Researcher: The target is a DUF1127 domain-containing protein from Rhodobacterales: MAQVINFPSATTTSGFGHGLFSAIARAVADYRLFLRTLTELRALNDRELRDLGISRYSIREIAYDSVYGR

The starting antibody Fv, numbered sequentially along each chain, is: VH: QVQLVQSGAEVKKPGASVKVSCRASGYTFTDYNISWVRQAPGQGLEWMGWINADSGDTDYSQKLQGRVTMTTDTSTNTVYMELRTLQSDDTAVYYCARSPAKFSINSDNYGMDVWGQGTTVTVSS VL: DVVMTQSPLSLPVTLGQPASISCRSSQSLRLIPGLDLLNWFQQGPGQSPRRLIYKASDRASGVPDRFSGSGSGTDFTLKISRVEAEDVGVYYCMQSRHFPRTFGGGTKVEIK

A model of the two together, with the target as the first chain:
């Protein structure tokens, strides 16, 4: 899922150019990392999740917090 | 104050079994797993397995599979580790240690933060 | 099983001087970005192990700030900025990312 439309800096005319491009690049990189983290955690089987103390129902929150809540 | 207090030293003959207890106090027993770790004389630490204090679920290291059983008694906040068919190389100090059962990014729930005092088990003919 | 390799095996240190212990794992210990499930323990003579470091770099409660952990992935380091007499003992790293949990072979720190 693409998240490019979530960039907040699009509202400033003085911010157009390098600053906006950099913000978009960071957002895309963060979203790709989130998706990779989510995929890796979801690939763990039930035994591995139990060993780590992770509920399948918490995986999305964990992946989100690991990228965006730090 | 958080404590894990283990049963006393044991001397056993080869082929016997030993059951070591680990009594927890000062925290919510069912929020934690209990791991067992042993240390042969002059050697390093060897992780044996764990038990979830709430569900009773266990996982054991492959080396000990079939010889070890861990159980809990939530009425006394106690975990038991039984090792069967003892051999001389099972001579070791046996430790219990707790770990939080539920993962959290912002907590220290990954390692064994509180350890028991250890129980010496000697297996000799 | 994940193999944990510590070096050096023995580390004689002068009081007040720094000490550094290396730990390497045969597999990555990363669970999520910025979180590696690597722990450090110290076992004094005749004592139970005590935890010093978790998440590779976070100090456990009550551990002096002269202890610090660093590293990620497969390479980790424990540092003692100024060794004190109470720091003698054997230091172990342990990974908790993979089943079963495995310890390094230990590093004996002693005062020369």

Modeller: All structures and binding outcomes here are computed predictions, not laboratory measurements.

Researcher: What does light-chain R30Q do? Arg30, in CDR-L1, sits near the target's Arg36.

Modeller: The score is essentially unchanged, so the starting design remains the incumbent. Gln30 has no lasting target contact. Separating two positive charges might be expected to help, but this repulsion seems to cost little.

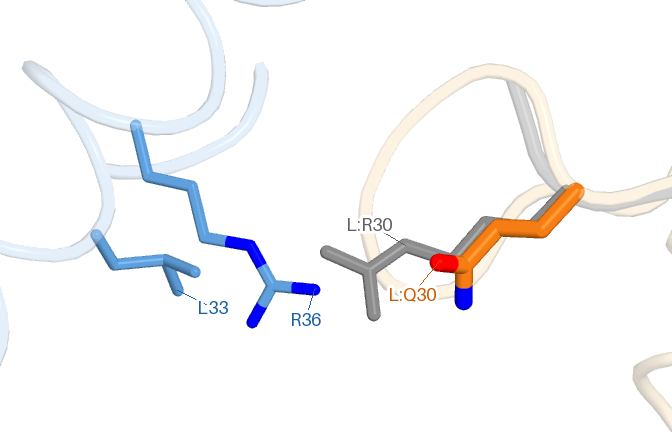
Light-chain R30Q near target Leu33 and Arg36, with the old side chain gray, the new one orange and target residues blue. Throughout, dashed lines are the polar contacts of just the one model drawn; the text goes by what most predictions agree on, which may be fewer bonds.

Researcher: And light-chain G34F/R101F? Gly34 has no regular partner, while Arg101 in CDR-L3 forms a salt bridge with target Asp51 and hydrogen-bonds to its backbone.

Modeller: The calculation is indifferent. Phe34 packs against target Leu33, Phe101 loses hold of the target, and heavy-chain Asp59 now lies near the like-charged Asp51. New packing may offset the lost polar bonds, but the pair cannot be separated.

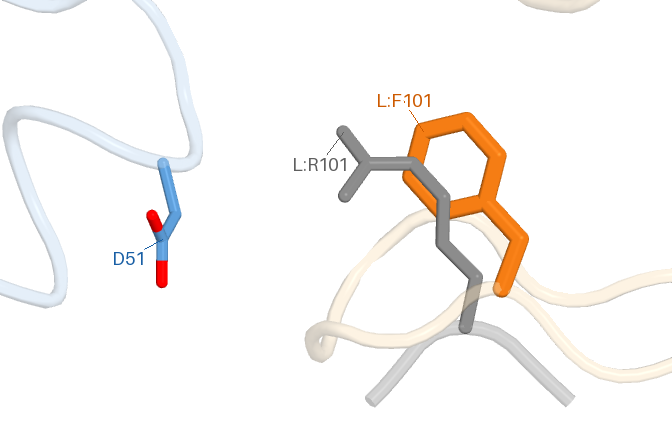
Light-chain R101F with target Asp51.

Researcher: Heavy-chain Lys102, in CDR-H3, only grazes target Gly53. What about K102E?

Modeller: It ties with the incumbent. Glu102 also just brushes Gly53, so charge here probably matters little. Heavy-chain Ile105 loses its packing on target Ile62 and Asp65 without evident cost.

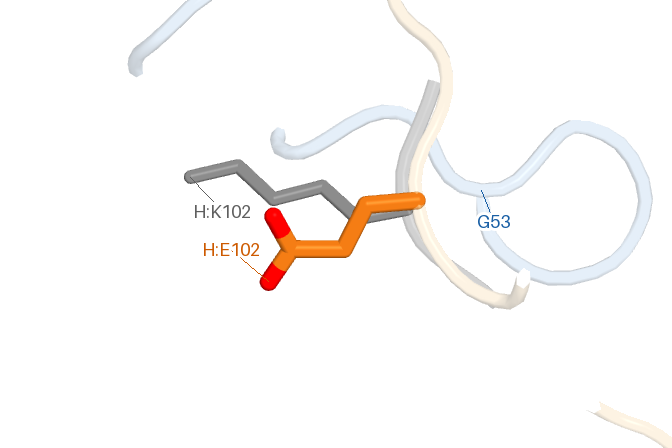
Heavy-chain K102E with target Gly53.

Researcher: Next is light-chain L31P/F99L. Leu31 rests on target Leu41, and Phe99 on target Asp51.

Modeller: This variant is disfavored by the calculation. Leu99 packs against target Arg47 and Asp51, but Pro31 hardly reaches Leu41 or Leu52. Weaker hydrophobic contact or a proline-constrained loop could be responsible, though losing the aromatic ring at 99 may also count.

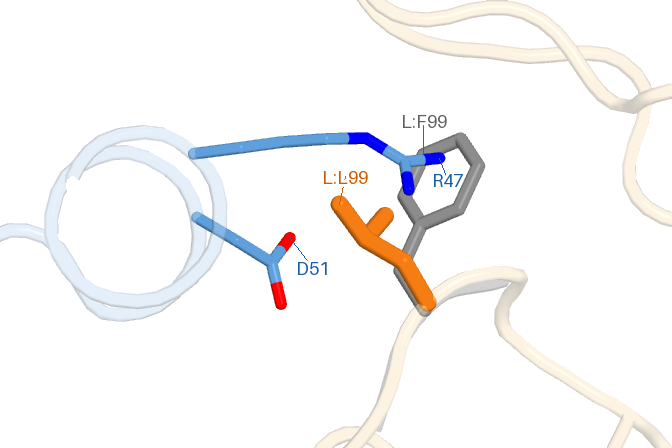
Light-chain F99L with target Arg47 and Asp51.

Researcher: What about heavy-chain I105T with light-chain R30Q? Ile105 lies against target Ile62, Asp65 and Ser66, and Arg30 is near target Arg36.

Modeller: The score stays about level. Thr105 only skims Ile62, and Gln30 again has no stable partner. Since R30Q alone is neutral, Ile105's packing appears dispensable.

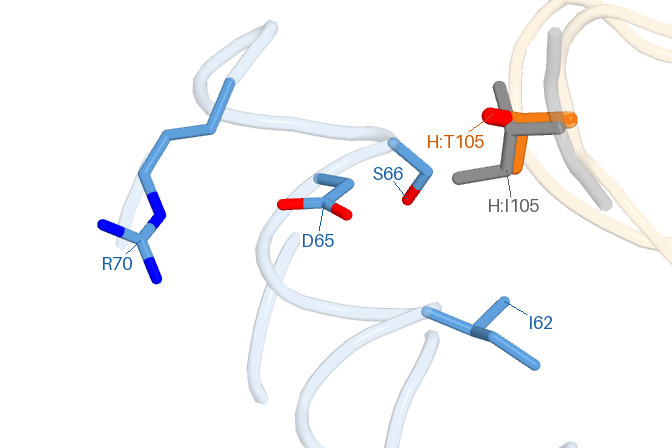
Heavy-chain I105T with target Ile62, Asp65, Ser66 and Arg70.

Researcher: Light-chain Pro33 packs against the target's Leu33 and Thr37. How does P33I fare?

Modeller: It is neither favored nor disfavored. Ile33 keeps the contact with target Leu33 and trades Thr37 for Arg36. Another nonpolar side chain apparently covers this stretch of helix about equally well.

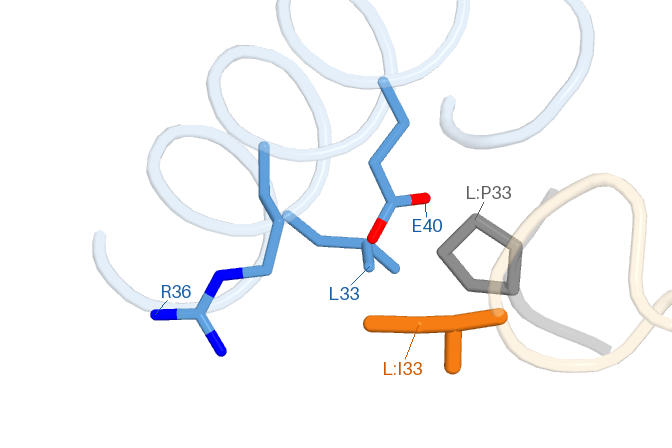
Light-chain P33I with target Leu33, Arg36 and Glu40, the old binder overlaid on the new pose.

Researcher: Take heavy-chain F103I with light-chain P33L. Phe103 packs on target Ile54 and Ile62 and makes a backbone-to-backbone hydrogen bond with Gly53; Pro33 meets target Leu33 and Thr37.

Modeller: The pair is inferior by the score. Ile103 loses those interactions and only brushes target Leu52 and Gly53. Light-chain Leu33 packs on target Leu33 and Arg36, with a backbone hydrogen bond to Glu40, and heavy-chain Asn106 bonds to the backbone of target Asp65. Since isoleucine is tolerated at light-chain 33, F103I is the likelier cause.

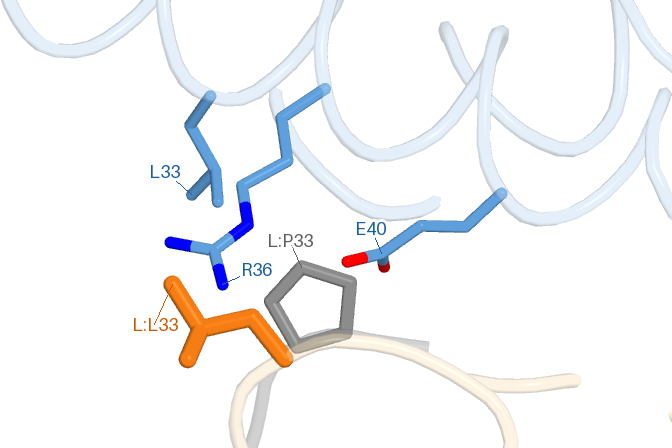
Light-chain P33L with target Leu33, Arg36 and Glu40, the old binder overlaid on the new pose.

Researcher: Suppose heavy-chain F103I comes with light-chain G34S instead. The old residues are that same phenylalanine and the glycine without a partner.

Modeller: The calculation disfavors this too. Ile103 packs on target Leu52, again without the Gly53 bond or the Ile54 and Ile62 contacts, while Ser34 grazes target Arg70. F103I never appears alone, but both results suggest that a shorter, branched side chain cannot fill the ring's place.

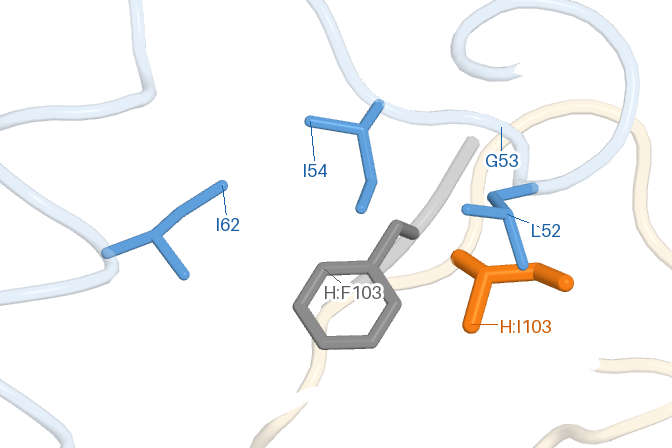
Heavy-chain F103I with target Leu52, Gly53, Ile54 and Ile62.

Researcher: What happens with light-chain I32N/P33Y? Ile32 touches target Thr37, Leu41, Ile62 and Ser66, and Pro33 touches target Leu33 and Thr37.

Modeller: By the score, it is inferior. Asn32 retains only Thr37, and Tyr33 only Leu33. Heavy-chain Asp59 also loses its salt bridge to target Arg47. A polar amide probably suits the surface of Leu41 and Ile62 poorly, although the tyrosine may contribute.

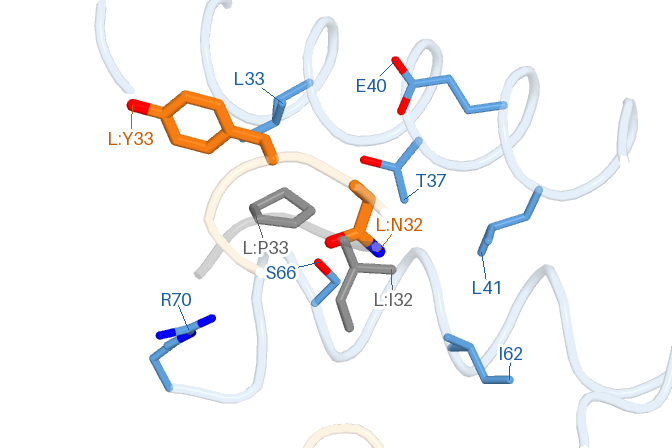
Light-chain I32N/P33Y with target Leu33, Thr37, Glu40, Leu41, Ile62, Ser66 and Arg70.

Researcher: Heavy-chain Ala101, in CDR-H3, has only glancing contact with target Gly53. What does A101L do?

Modeller: The calculation sees no real difference. Leu101 is just as peripheral, so its extra bulk seems to find nothing on the target to cover.

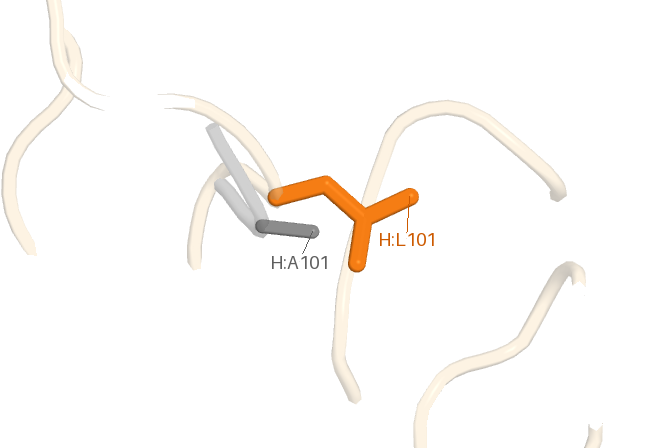
Heavy-chain A101L, with no target residue close enough to draw.

Researcher: And heavy-chain A101S, at that same alanine beside target Gly53?

Modeller: It is favored by the calculation and becomes the incumbent. Ser101 still only grazes Gly53, so its own contacts do not explain the gain. Elsewhere, light-chain Leu31 adds packing on target Leu52, and light-chain Arg30 is no longer close to Arg36. That separation also occurs with the neutral A101L, so a subtle loop adjustment improving the packing is more plausible.

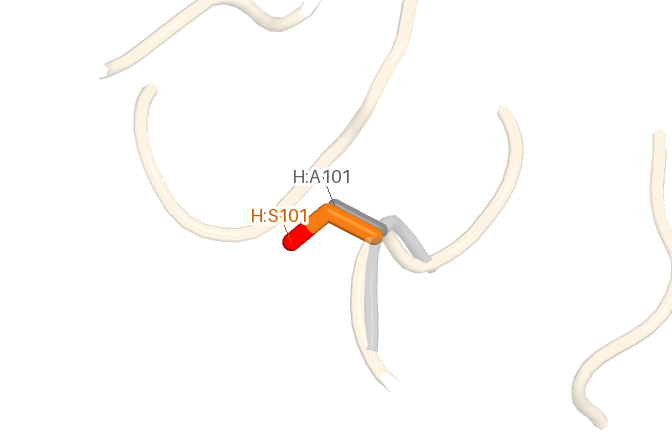
Heavy-chain A101S, with no target residue close enough to draw.

Researcher: On that background, what about heavy-chain W50L/A53P in CDR-H2? Trp50 lies against target Arg50 and Asp51, while Ala53 has no persistent target contact.

Modeller: This variant is superior by the score, so both replacements join A101S in the incumbent. Leu50 keeps the Asp51 contact, Pro53 stays off the target, and heavy-chain Asp57 now packs against target Arg50. The smaller leucine may let that arginine settle by the aspartate, or proline may stiffen the loop; neither replacement can take sole credit.

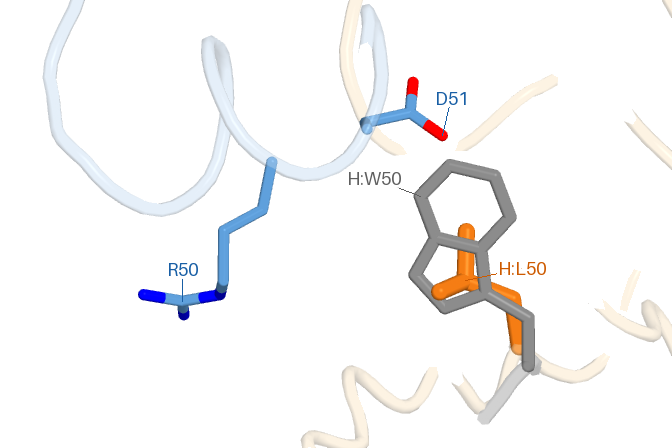
Heavy-chain W50L with target Arg50 and Asp51.

Researcher: In this incumbent, light-chain Pro33 packs on target Leu33 and Thr37, and its backbone hydrogen-bonds to Arg70. How about P33E?

Modeller: The calculation disfavors it. Glu33 keeps target Leu33 and forms a salt bridge with Arg36, but loses Thr37 and the Arg70 bond. Isoleucine also gives up Thr37, without penalty on the earlier background, so the trouble may be the lost bond or a charge beside a nonpolar patch.

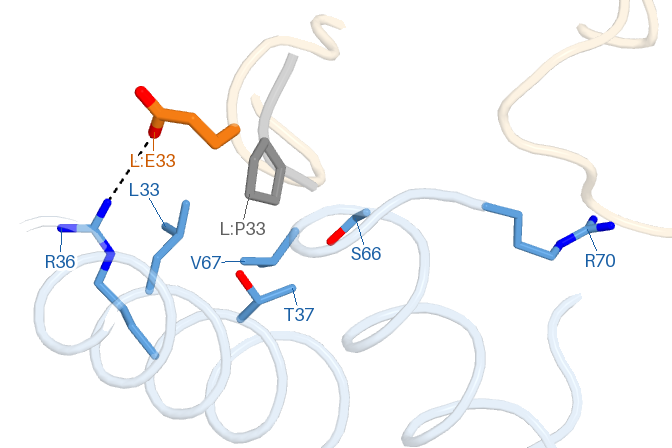
Light-chain P33E with target Leu33, Arg36, Thr37, Ser66, Val67 and Arg70.

Researcher: What about light-chain I32S alone? Ile32 still contacts target Thr37, Leu41, Ile62 and Ser66.

Modeller: It is inferior to the incumbent by the score. Ser32 hydrogen-bonds to Ser66 but gives up the isoleucine's packing. Added contacts from heavy-chain Phe103 to target Gly53 and light-chain Leu31 to target Ile54 do not compensate. Consistent with the asparagine variant, this site seems to need hydrophobic bulk.

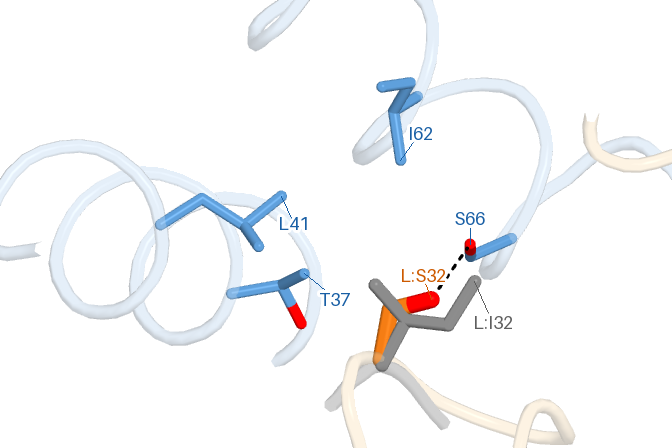
Light-chain I32S with target Thr37, Leu41, Ile62 and Ser66.

Researcher: And heavy-chain D57R with light-chain G34N? Asp57 rests against target Arg50, and Gly34 now skims target Arg70.

Modeller: The combination is disfavored by the calculation. Arg57 still packs on Arg50, but puts two positive charges together. Asn34 has no lasting contact, and heavy-chain Leu50 loses target Asp51. Repulsion is a reasonable explanation, though G34N is not isolated.

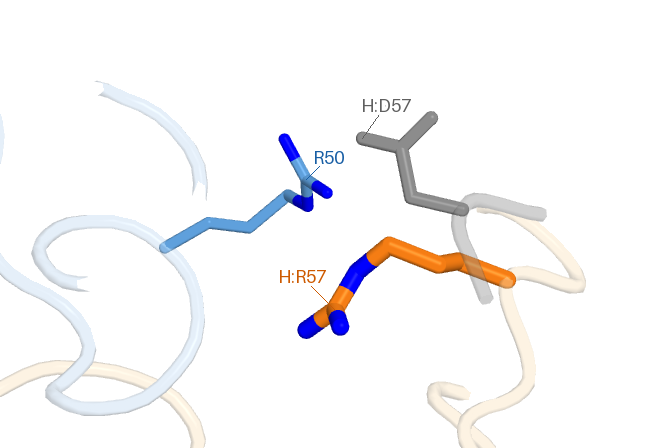
Heavy-chain D57R with target Arg50.

Researcher: Which design comes out best overall?

Modeller: The one carrying heavy-chain W50L/A53P/A101S, superior to the start by the score and with a confidently predicted interface: VH: QVQLVQSGAEVKKPGASVKVSCRASGYTFTDYNISWVRQAPGQGLEWMGLINPDSGDTDYSQKLQGRVTMTTDTSTNTVYMELRTLQSDDTAVYYCARSPSKFSINSDNYGMDVWGQGTTVTVSS VL: DVVMTQSPLSLPVTLGQPASISCRSSQSLRLIPGLDLLNWFQQGPGQSPRRLIYKASDRASGVPDRFSGSGSGTDFTLKISRVEAEDVGVYYCMQSRHFPRTFGGGTKVEIK

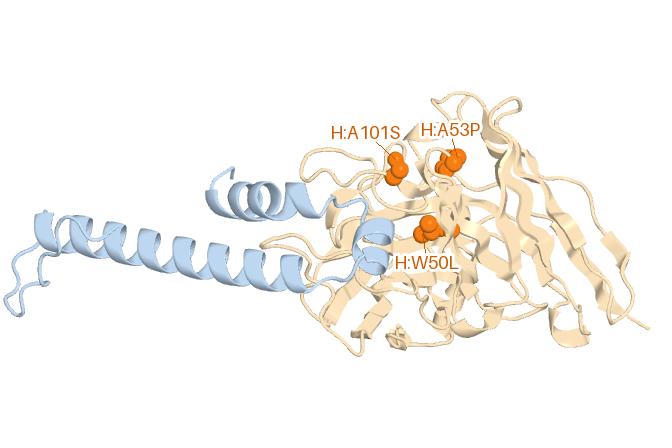
The final complex, with the target pale blue, the binder pale orange and side chains that differ from the start as orange spheres.

Researcher: What does this target want from a binder?

Modeller: The predictions favor hydrophobic coverage of its Leu41, Leu52, Ile54 and Ile62. The clearest case is a bulky nonpolar residue at light-chain 32. Paired replacements also support leucine at light-chain 31 and phenylalanine at heavy-chain 103, whose backbone bonds to target Gly53. Light-chain 33 suits proline or isoleucine.

Around target Arg47 and Arg50, the favored design has acidic heavy-chain Asp57 and Asp59, together with the Leu50 and Pro53 pair. Light-chain Phe99 and Arg101 meet target Asp51, though that salt bridge is not shown to be essential. Serine is preferred at heavy-chain 101, while heavy-chain 102 and 105 and light-chain 30 tolerate the changes tried.

The calculations argue against small polar residues at light-chain 32, glutamate at light-chain 33 and, less certainly, isoleucine at heavy-chain 103 or a positive charge facing target Arg50. In these models, a new hydrogen bond or salt bridge does not repay the loss of good hydrophobic packing.